The target is a peptidase inhibitor family I36 protein from an unclassified Streptomyces, possibly a single domain of it.

Target sequence: MRAGVGVAALLMTAATGVASAPSASAAVADCPRGYVCVWNNDVAWGEPTWKSTGNLYDLHSEHGMYIVNNGVPYPGADHIRFSVTAPGGNFQGCLHYPNDPNTDNFVGPVTLHSAVWGGEC

Starting binder sequence: MSKLESASREELVELLRAIADAAGLRGSAEDFLARISSEGLSEAEEAELIRRKIRNMLRQPRVRASMSDEAYEEFRRLAQ

Modelled complex:
Amino acid sequence: MRAGVGVAALLMTAATGVASAPSASAAVADCPRGYVCVWNNDVAWGEPTWKSTGNLYDLHSEHGMYIVNNGVPYPGADHIRFSVTAPGGNFQGCLHYPNDPNTDNFVGPVTLHSAVWGGEC
Amino acid sequence: MSKLESASREELVELLRAIADAAGLRGSAEDFLARISSEGLSEAEEAELIRRKIRNMLRQPRVRASMSDEAYEEFRRLAQ
């Protein structure tokens, strides 16, 4: 059983374990559970540019935005209503949770005026 | 197999640039390409992000409105 104990030592390598990078996939974008997340591009990858467990206000990107609702179920406070100015005009939207659609995106110069937790779309 | 999934990175870049030119978004496309090239991503990871960019642009009402129906449908076919 000494070898089995050696295998347990591999489990102890939490610092830089071979976390065996699974396939690089769309899941590379990292929005933590309980958060609304925004990237300063219309494609999300890696850490969001902005994130909050509460509301977000007055964010700007010259190169688009990608918005994600990764909240938790909480009737009355688990949907994100947002307001943006982007090429083509002013837009309002609502991101569902747990149901789709829980993301949206915009190309070009974009200002997110608000993203606010609220009730059903 | 979609045409985007089988396209080379060079073909994906060419398609992205063509869509962006048609939509008046070339600056945004070039910024995107520069940013992903600085991230130390594998070639496969870069290609996947470019595919997402193409699909995301083609979903935007502004891009749809920026070109003829024929041009838009051709880009959609190439991106399927």
């Amino acid at each position: 059983m000494r070898a089995g104990v050696g295998v347990a030592a591999l489990l102890m390598t939490a610092a830089t374990g071979v976390a065996s990078a699974p396939s690089a996939s769309a899941a590379v974008a990292d929005c933590p559970r309980g958060y609304v997340c925004v990237w300063n591009n219309d494609v999300a990858w890696g850490e969001p540019t902005w994130k909050s467990t509460g509301n977000l206000y007055d964010l700007h990107s010259e190169h688009g935005m990608y918005i994600v609702n990764n909240g938790v179920p909480y009737p009355g406070a688990d949907h994100i209503r947002f307001s943006v100015t982007a090429p083509g005009g002013n837009f309002q939207g609502c991101l569902h949770y747990p149901n789709d659609p829980n993301t949206d995106n915009f190309v070009g110069p974009v200002t997110l005026h608000s993203a606010v937790w609220g009730g059903e779309c | 197999m979609s045409k985007l999934e089988s396209a080379s990175r060079e073909e994906l870049v060419e398609l992205l640039r063509a869509i962006a030119d048609a939509a008046g978004l070339r600056g945004s496309a070039e910024d995107f390409l520069a940013r992903i090239s600085s991230e130390g991503l594998s070639e496969a990871e870069e290609a996947e992000l470019i595919r997402r960019k193409i699909r995301n642009m083609l979903r935007q009402p502004r891009v749809r409105a920026s070109m003829s129906d024929e041009a838009y449908e051709e880009f959609r076919r190439l991106a399927q």

Nothing here is measured in a laboratory: every structure and outcome is a computed prediction.

In the first trial, binder mutations Phe32Val, Arg52Ile and Lys53Glu probably weaken binding sharply relative to the starting baseline. Originally, Phe32 rests on target Val43 and Trp45, Arg52 touches Val43, and Lys53 forms a salt bridge with target Asp42. The variant has no reliable placement. Lost packing and charge reversal beside Asp42 are both plausible causes.

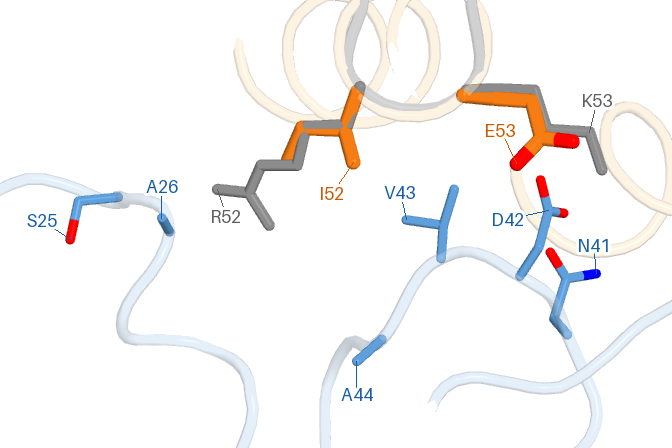
Lys53Glu and Arg52Ile on the earlier pose near target Asp42 and Val43, with old side chains gray, new ones orange and target residues blue. The close-ups each come from a single predicted structure, whose polar contacts are dashed; a bond that most other predictions lack is treated as absent in the text.

The Gln60Glu variant is predicted to associate more readily, and becomes the baseline. In a binder loop, Gln60 hydrogen-bonds to target Asn105 and lies against Phe106 and Val107, whereas glutamate keeps only the Val107 contact. These losses do not explain the improvement. Compensation may come from elsewhere, as binder Ser28 gains a hydrogen bond to target His63, and binder Glu39 and Leu49 reach target Trp45 and Val43, respectively.

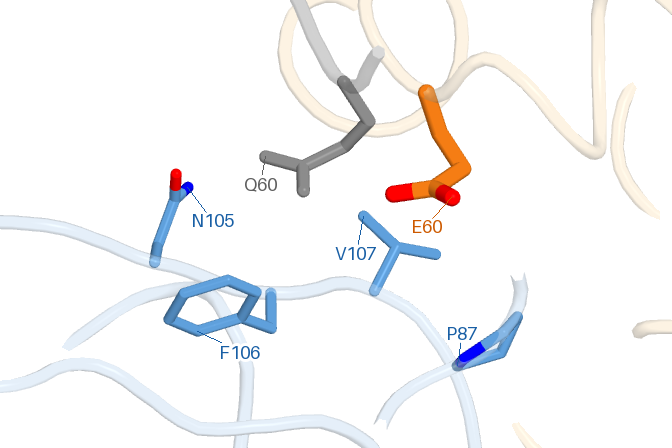
Gln60Glu near target Asn105, Phe106 and Val107.

Ser28Glu, Asp31Glu and Ala71Val together make for a much worse predicted binder, with no dependable pose. In the baseline's second helix, Ser28 hydrogen-bonds to target His63 and the backbone of target Glu62, while Asp31 leans on His63. Ala71 has no stable contact. Longer acidic side chains may fit poorly here, although the trial cannot separate their effects.

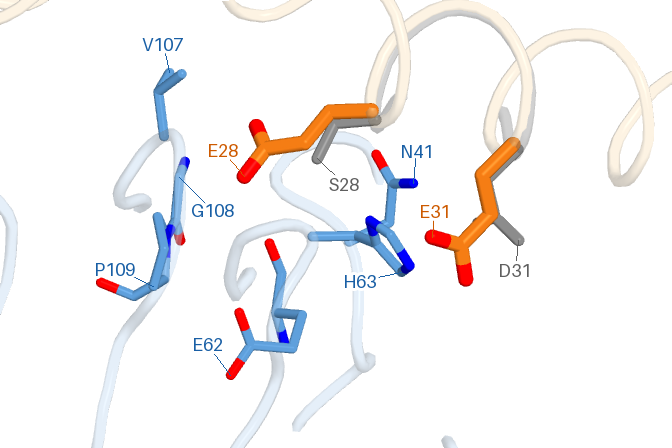
Asp31Glu and Ser28Glu on the earlier pose near target Glu62 and His63.

For the Ala34Ser, Ile36Phe and Leu49Met variant, binding probably improves, and all three mutations are carried forward. Position 34 makes no lasting contact before or after. Phe36 inherits the packing on target Trp45, and Met49, in the third helix, that on target Val43 and Trp45. The binder shifts, bringing its Phe32 and Arg35 against target Asn41 and its Leu41 against Trp45. An aromatic ring and a flexible methionine may cover this hydrophobic patch better, but neither is tested alone.

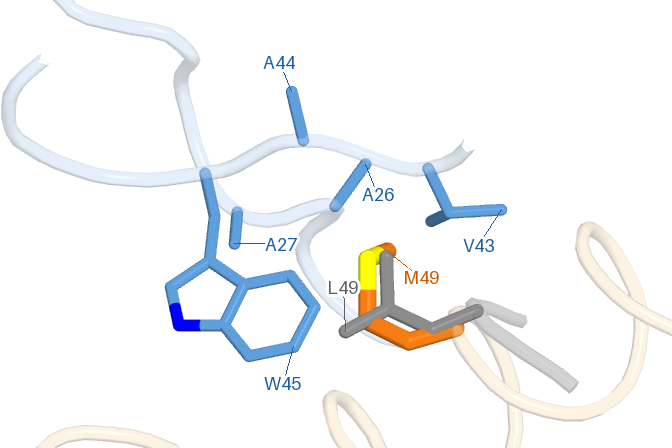
Leu49Met near target Val43 and Trp45.

With Ser28Glu alone, the binder is expected to associate far less readily than the baseline. The serine's hydrogen bond to target His63 gives way to a glutamate that touches target Val107 and lies close to target Asp42, suggesting charge repulsion. Binder Asp31 gains a hydrogen bond to His63 in the altered pose, but binder Arg35 loses its bond to the backbone of target Asn40. This mutation could by itself account for the third trial's result.

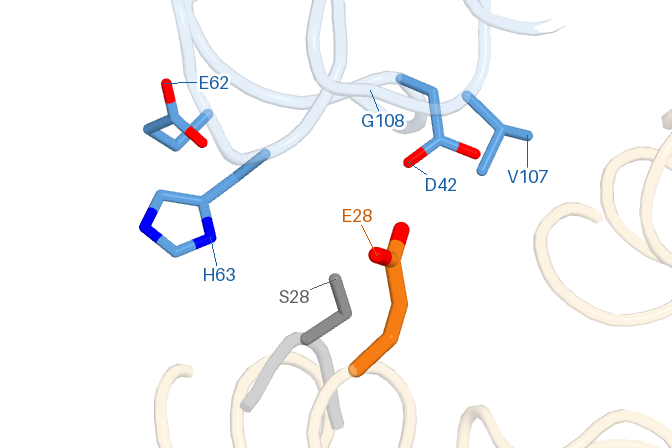
Ser28Glu near target Asp42, His63 and Val107.

Glu43Pro, Lys53Arg and Asn56Glu, all in the third helix, yield a much poorer predicted binder that cannot be placed with confidence. Glu43 has no steady partner, but Lys53 pairs with target Asp42 and hydrogen-bonds to target Asn41, while Asn56 hydrogen-bonds to target Asp42 and Asn105. Arginine preserves the charge with a different geometry, and Glu56 would bring another acid toward Asp42. Either could disrupt this network, and proline may affect the helix.

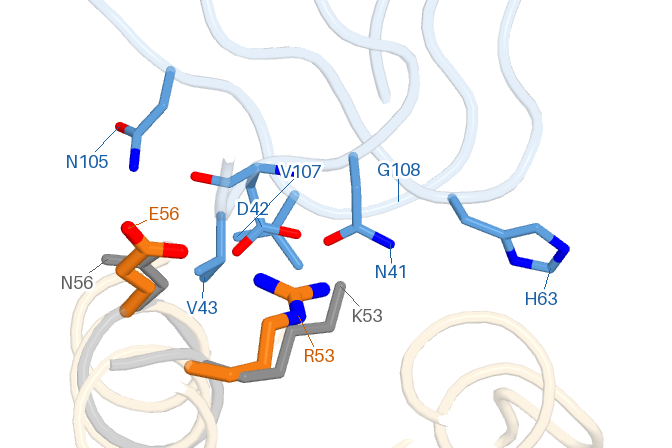
Lys53Arg and Asn56Glu on the earlier pose near target Asn41, Asp42 and Asn105.

For Ala44Trp, Glu45His and Met49Val, binding probably deteriorates severely, and no convincing pose emerges. In the baseline, binder Ala44 grazes target Ala24, binder Glu45 rests on target Ser25, and Met49 covers target Val43 and Trp45. A short, branched valine may fail to reach that patch, while tryptophan could crowd the neighbouring target loop.

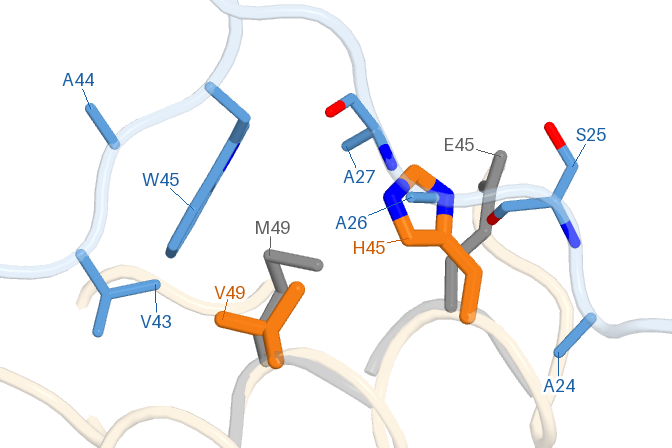
Met49Val and Glu45His on the earlier pose near target Ser25, Val43 and Trp45.

The Leu41Phe, Arg52Met and Arg62Ser variant is predicted to associate less readily than the baseline. In a shifted pose, binder Phe41 keeps target Trp45 and adds Ala27, and Met52 preserves the contact with target Val43. The clearest loss is in the fourth helix, where Arg62 hydrogen-bonds to the backbone of target Pro87 and also packs against Gly88 and Phe91. Serine merely touches Pro87, so reduced reach may contribute.

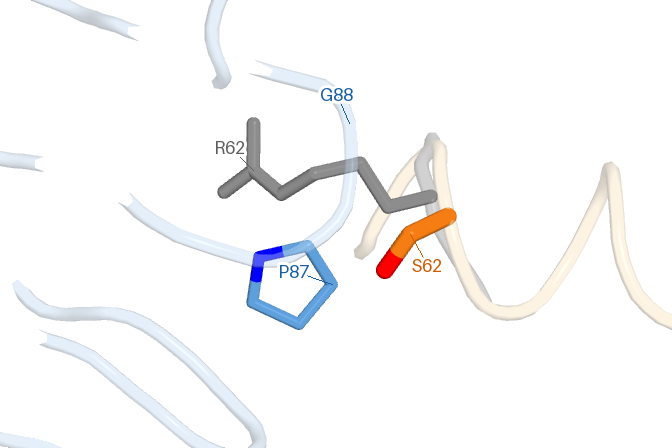
Arg62Ser near target Pro87 and Gly88, with the old binder laid onto the new pose.

Asp31Ser, Arg52Thr and Val63Ile make for a far worse modelled binder, whose position is uncertain. The original residues pack against target His63, Val43 and Val107, respectively. Serine removes a charge and threonine lacks arginine's long aliphatic stem, so either might weaken the fit, but the isoleucine cannot be excluded.

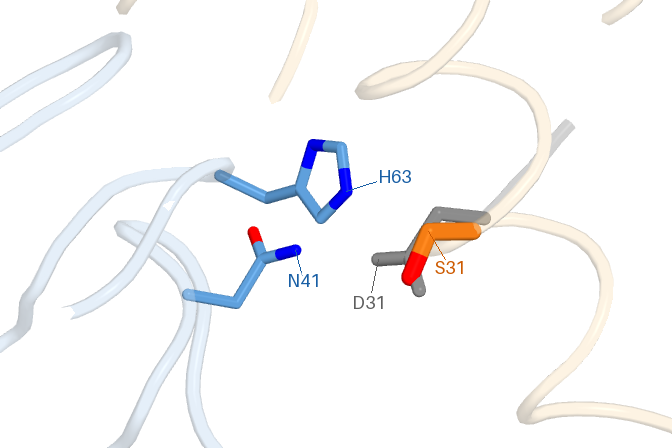
Asp31Ser on the earlier pose near target Asn41 and His63.

With Leu25Met, Arg26Val and Arg52His, binding probably falls steeply, leaving no trustworthy pose. Binder loop residues Leu25 and Arg26 only brush the target, the former at Val107 through Pro109 and the latter at His63. Arg52 has the firmer contact, with target Val43, which histidine may reproduce poorly. A change in loop shape is also possible.

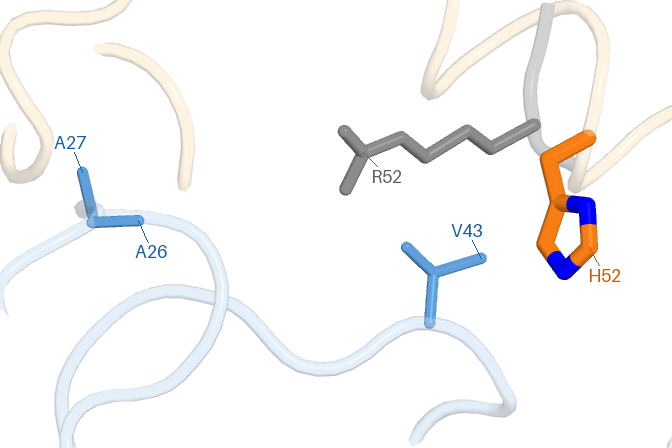
Arg52His near target Ala26, Ala27 and Val43.

The Gly27Ser, Ser28Gly and Asn56Asp variant is expected to associate much less readily, and finds no settled position. In the baseline, Gly27 skims target His63, Ser28 hydrogen-bonds to it, and Asn56 bonds to target Asp42 and Asn105. Aspartate matches asparagine in size but replaces a hydrogen-bond donor with a negative charge. As with glutamate at this position, repulsion from Asp42 is a reasonable inference, though moving the glycine may also matter.

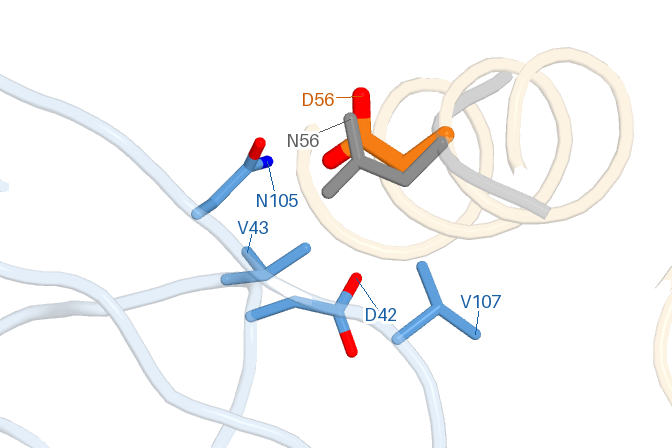
Asn56Asp on the earlier pose near target Asp42 and Asn105.

Leu25Ile, Phe32Tyr and Lys53Glu produce a much weaker predicted binder without a credible pose. Leu25 is peripheral, but Phe32 sits against target Asn41, Val43 and Trp45, where an added hydroxyl may be hard to accommodate. As in the first trial, Lys53Glu would turn the salt bridge with target Asp42 into a repulsion, although again it is not isolated.

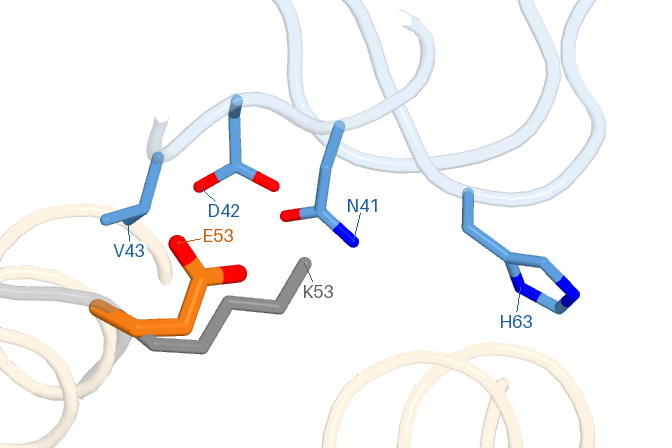
Lys53Glu on the earlier pose near target Asn41, Asp42 and Val43.

For Glu39Ser, Val63Leu and Ser66Ala, binding probably improves, making this variant the baseline. Binder loop residue Glu39 has no steady contact in the preceding design, whereas Ser39 packs on target Trp45. Binder Leu63 touches target Val107 more lightly than valine does, and position 66 remains without a stable partner. A small, neutral residue may settle more easily beside the tryptophan, though the credit cannot be divided. The pose shifts and binder Ser28 loses its hydrogen bond to target His63, which therefore seems dispensable.

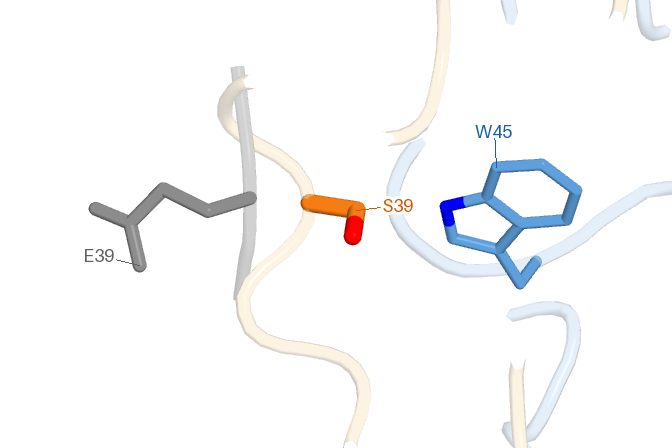
Glu39Ser near target Trp45.

The Ala44Val variant is predicted to associate about as readily as the baseline, and is not retained. Neither side chain at this position in the binder's third helix contacts the target consistently, so the added bulk apparently has little to act on.

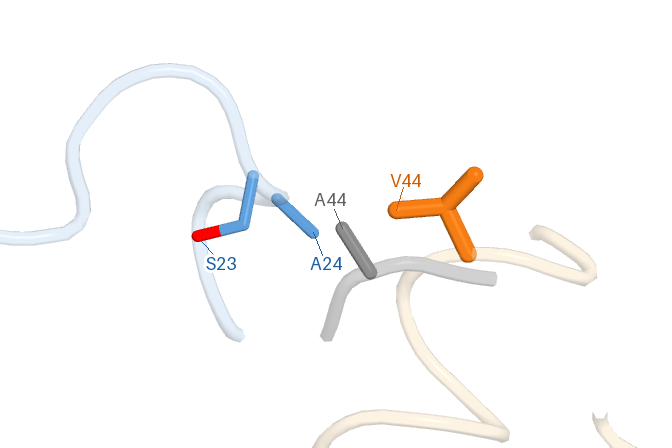
Ala44Val near target Ser23 and Ala24.

Arg35Lys makes for a worse predicted binder. From the second helix, Arg35 hydrogen-bonds to the side chain and backbone of target Asn40 and packs on target Asn41 and Trp45. Lysine keeps only the Trp45 contact, and the return of binder Ser28's bond to target His63 does not compensate. Since the charge is conserved, the reach and hydrogen-bonding geometry of the guanidinium group appear to matter.

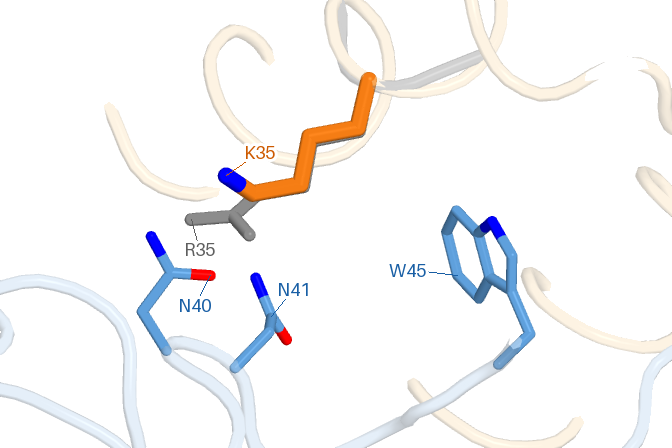
Arg35Lys near target Asn40, Asn41 and Trp45, with the old binder laid onto the new pose.

For Gly27Met, Arg52Gly and Glu60Leu, binding probably deteriorates greatly, and the pose becomes indeterminate. In the baseline, Gly27 lies at the edge of target His63, Arg52 rests on target Val43, and Glu60 on target Val107. Glycine at 52 removes that packing and may destabilize the helix, while the other mutations could distort the binder's loops.

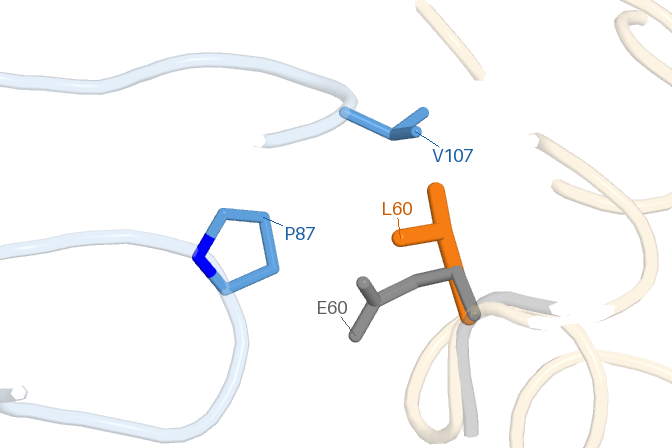
Glu60Leu on the earlier pose near target Pro87 and Val107.

The Asp31Asn, Phe36Arg and Ala44Phe variant is expected to associate far less readily, with no reliable arrangement. Ala44 has no steady contact, but Asp31 meets target His63 and Phe36 meets target Trp45. Putting a charge into the hydrophobic cluster around the tryptophan is a plausible cause, as is neutralizing Asp31.

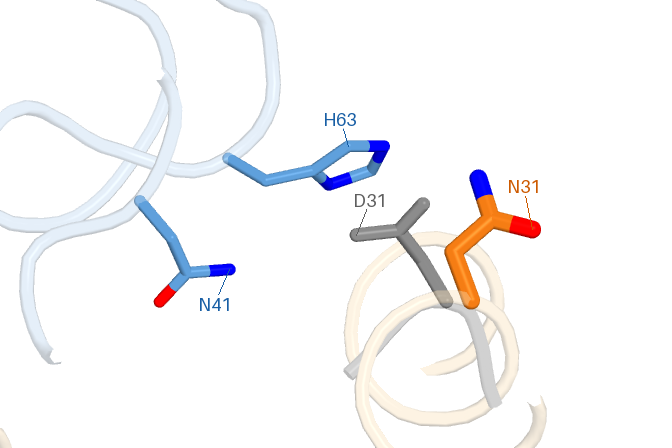
Asp31Asn on the earlier pose near target Asn41 and His63.

Phe32Trp, Arg35Ala and Phe36Tyr give a much worse predicted binder, again lacking a dependable pose. All three original residues pack on target Trp45. Alanine cannot supply Arg35's hydrogen bonds to target Asn40, consistent with the lysine result, and the larger, more polar rings may not fit where the phenylalanines sit.

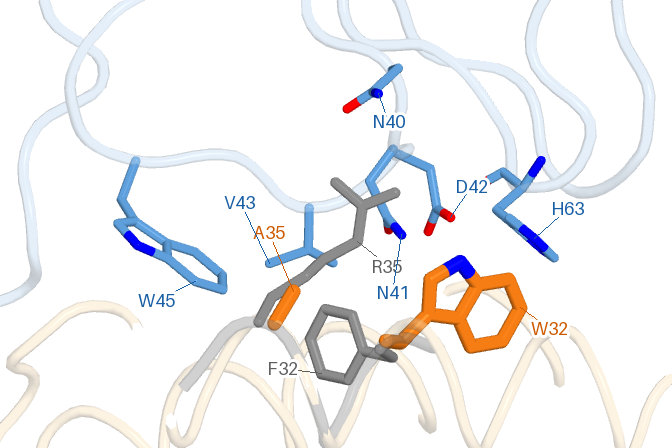
Phe32Trp and Arg35Ala on the earlier pose near target Asn40, Val43 and Trp45.

The best design overall comes from the thirteenth trial and carries Ala34Ser, Ile36Phe, Glu39Ser, Leu49Met, Gln60Glu, Val63Leu and Ser66Ala. It is predicted to bind far better than the starting design, with a confidently modelled interface.

Final binder sequence: MSKLESASREELVELLRAIADAAGLRGSAEDFLSRFSSSGLSEAEEAEMIRRKIRNMLREPRLRAAMSDEAYEEFRRLAQ

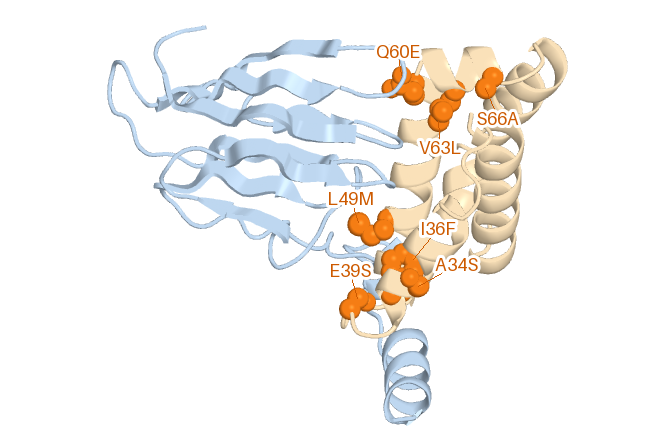
The final complex, with the target pale blue, the binder pale orange and side chains that differ from the start as orange spheres.

The predictions favor a binder built around the target loop from Asn40 to Trp45. Target Val43 and Trp45 are best covered by a largely hydrophobic cluster of binder Phe32, Phe36, Leu41 and Met49, with a small Ser39 alongside and a long side chain such as arginine at 52. The polar part of the loop is matched by binder Arg35 donating hydrogen bonds to target Asn40, with binder Lys53 and Asn56 engaging target Asp42. At the margins, binder Asp31, Glu60 and Arg62 rest on target His63, Val107 and Pro87, respectively.

The predictions disfavor acidic residues near target Asp42, as shown directly at binder position 28 and suggested at 53 and 56. They also argue against lysine at 35 and, less certainly because those mutations come in groups, against shortening residues 49, 52 or 62 or replacing the phenylalanines at 32 and 36.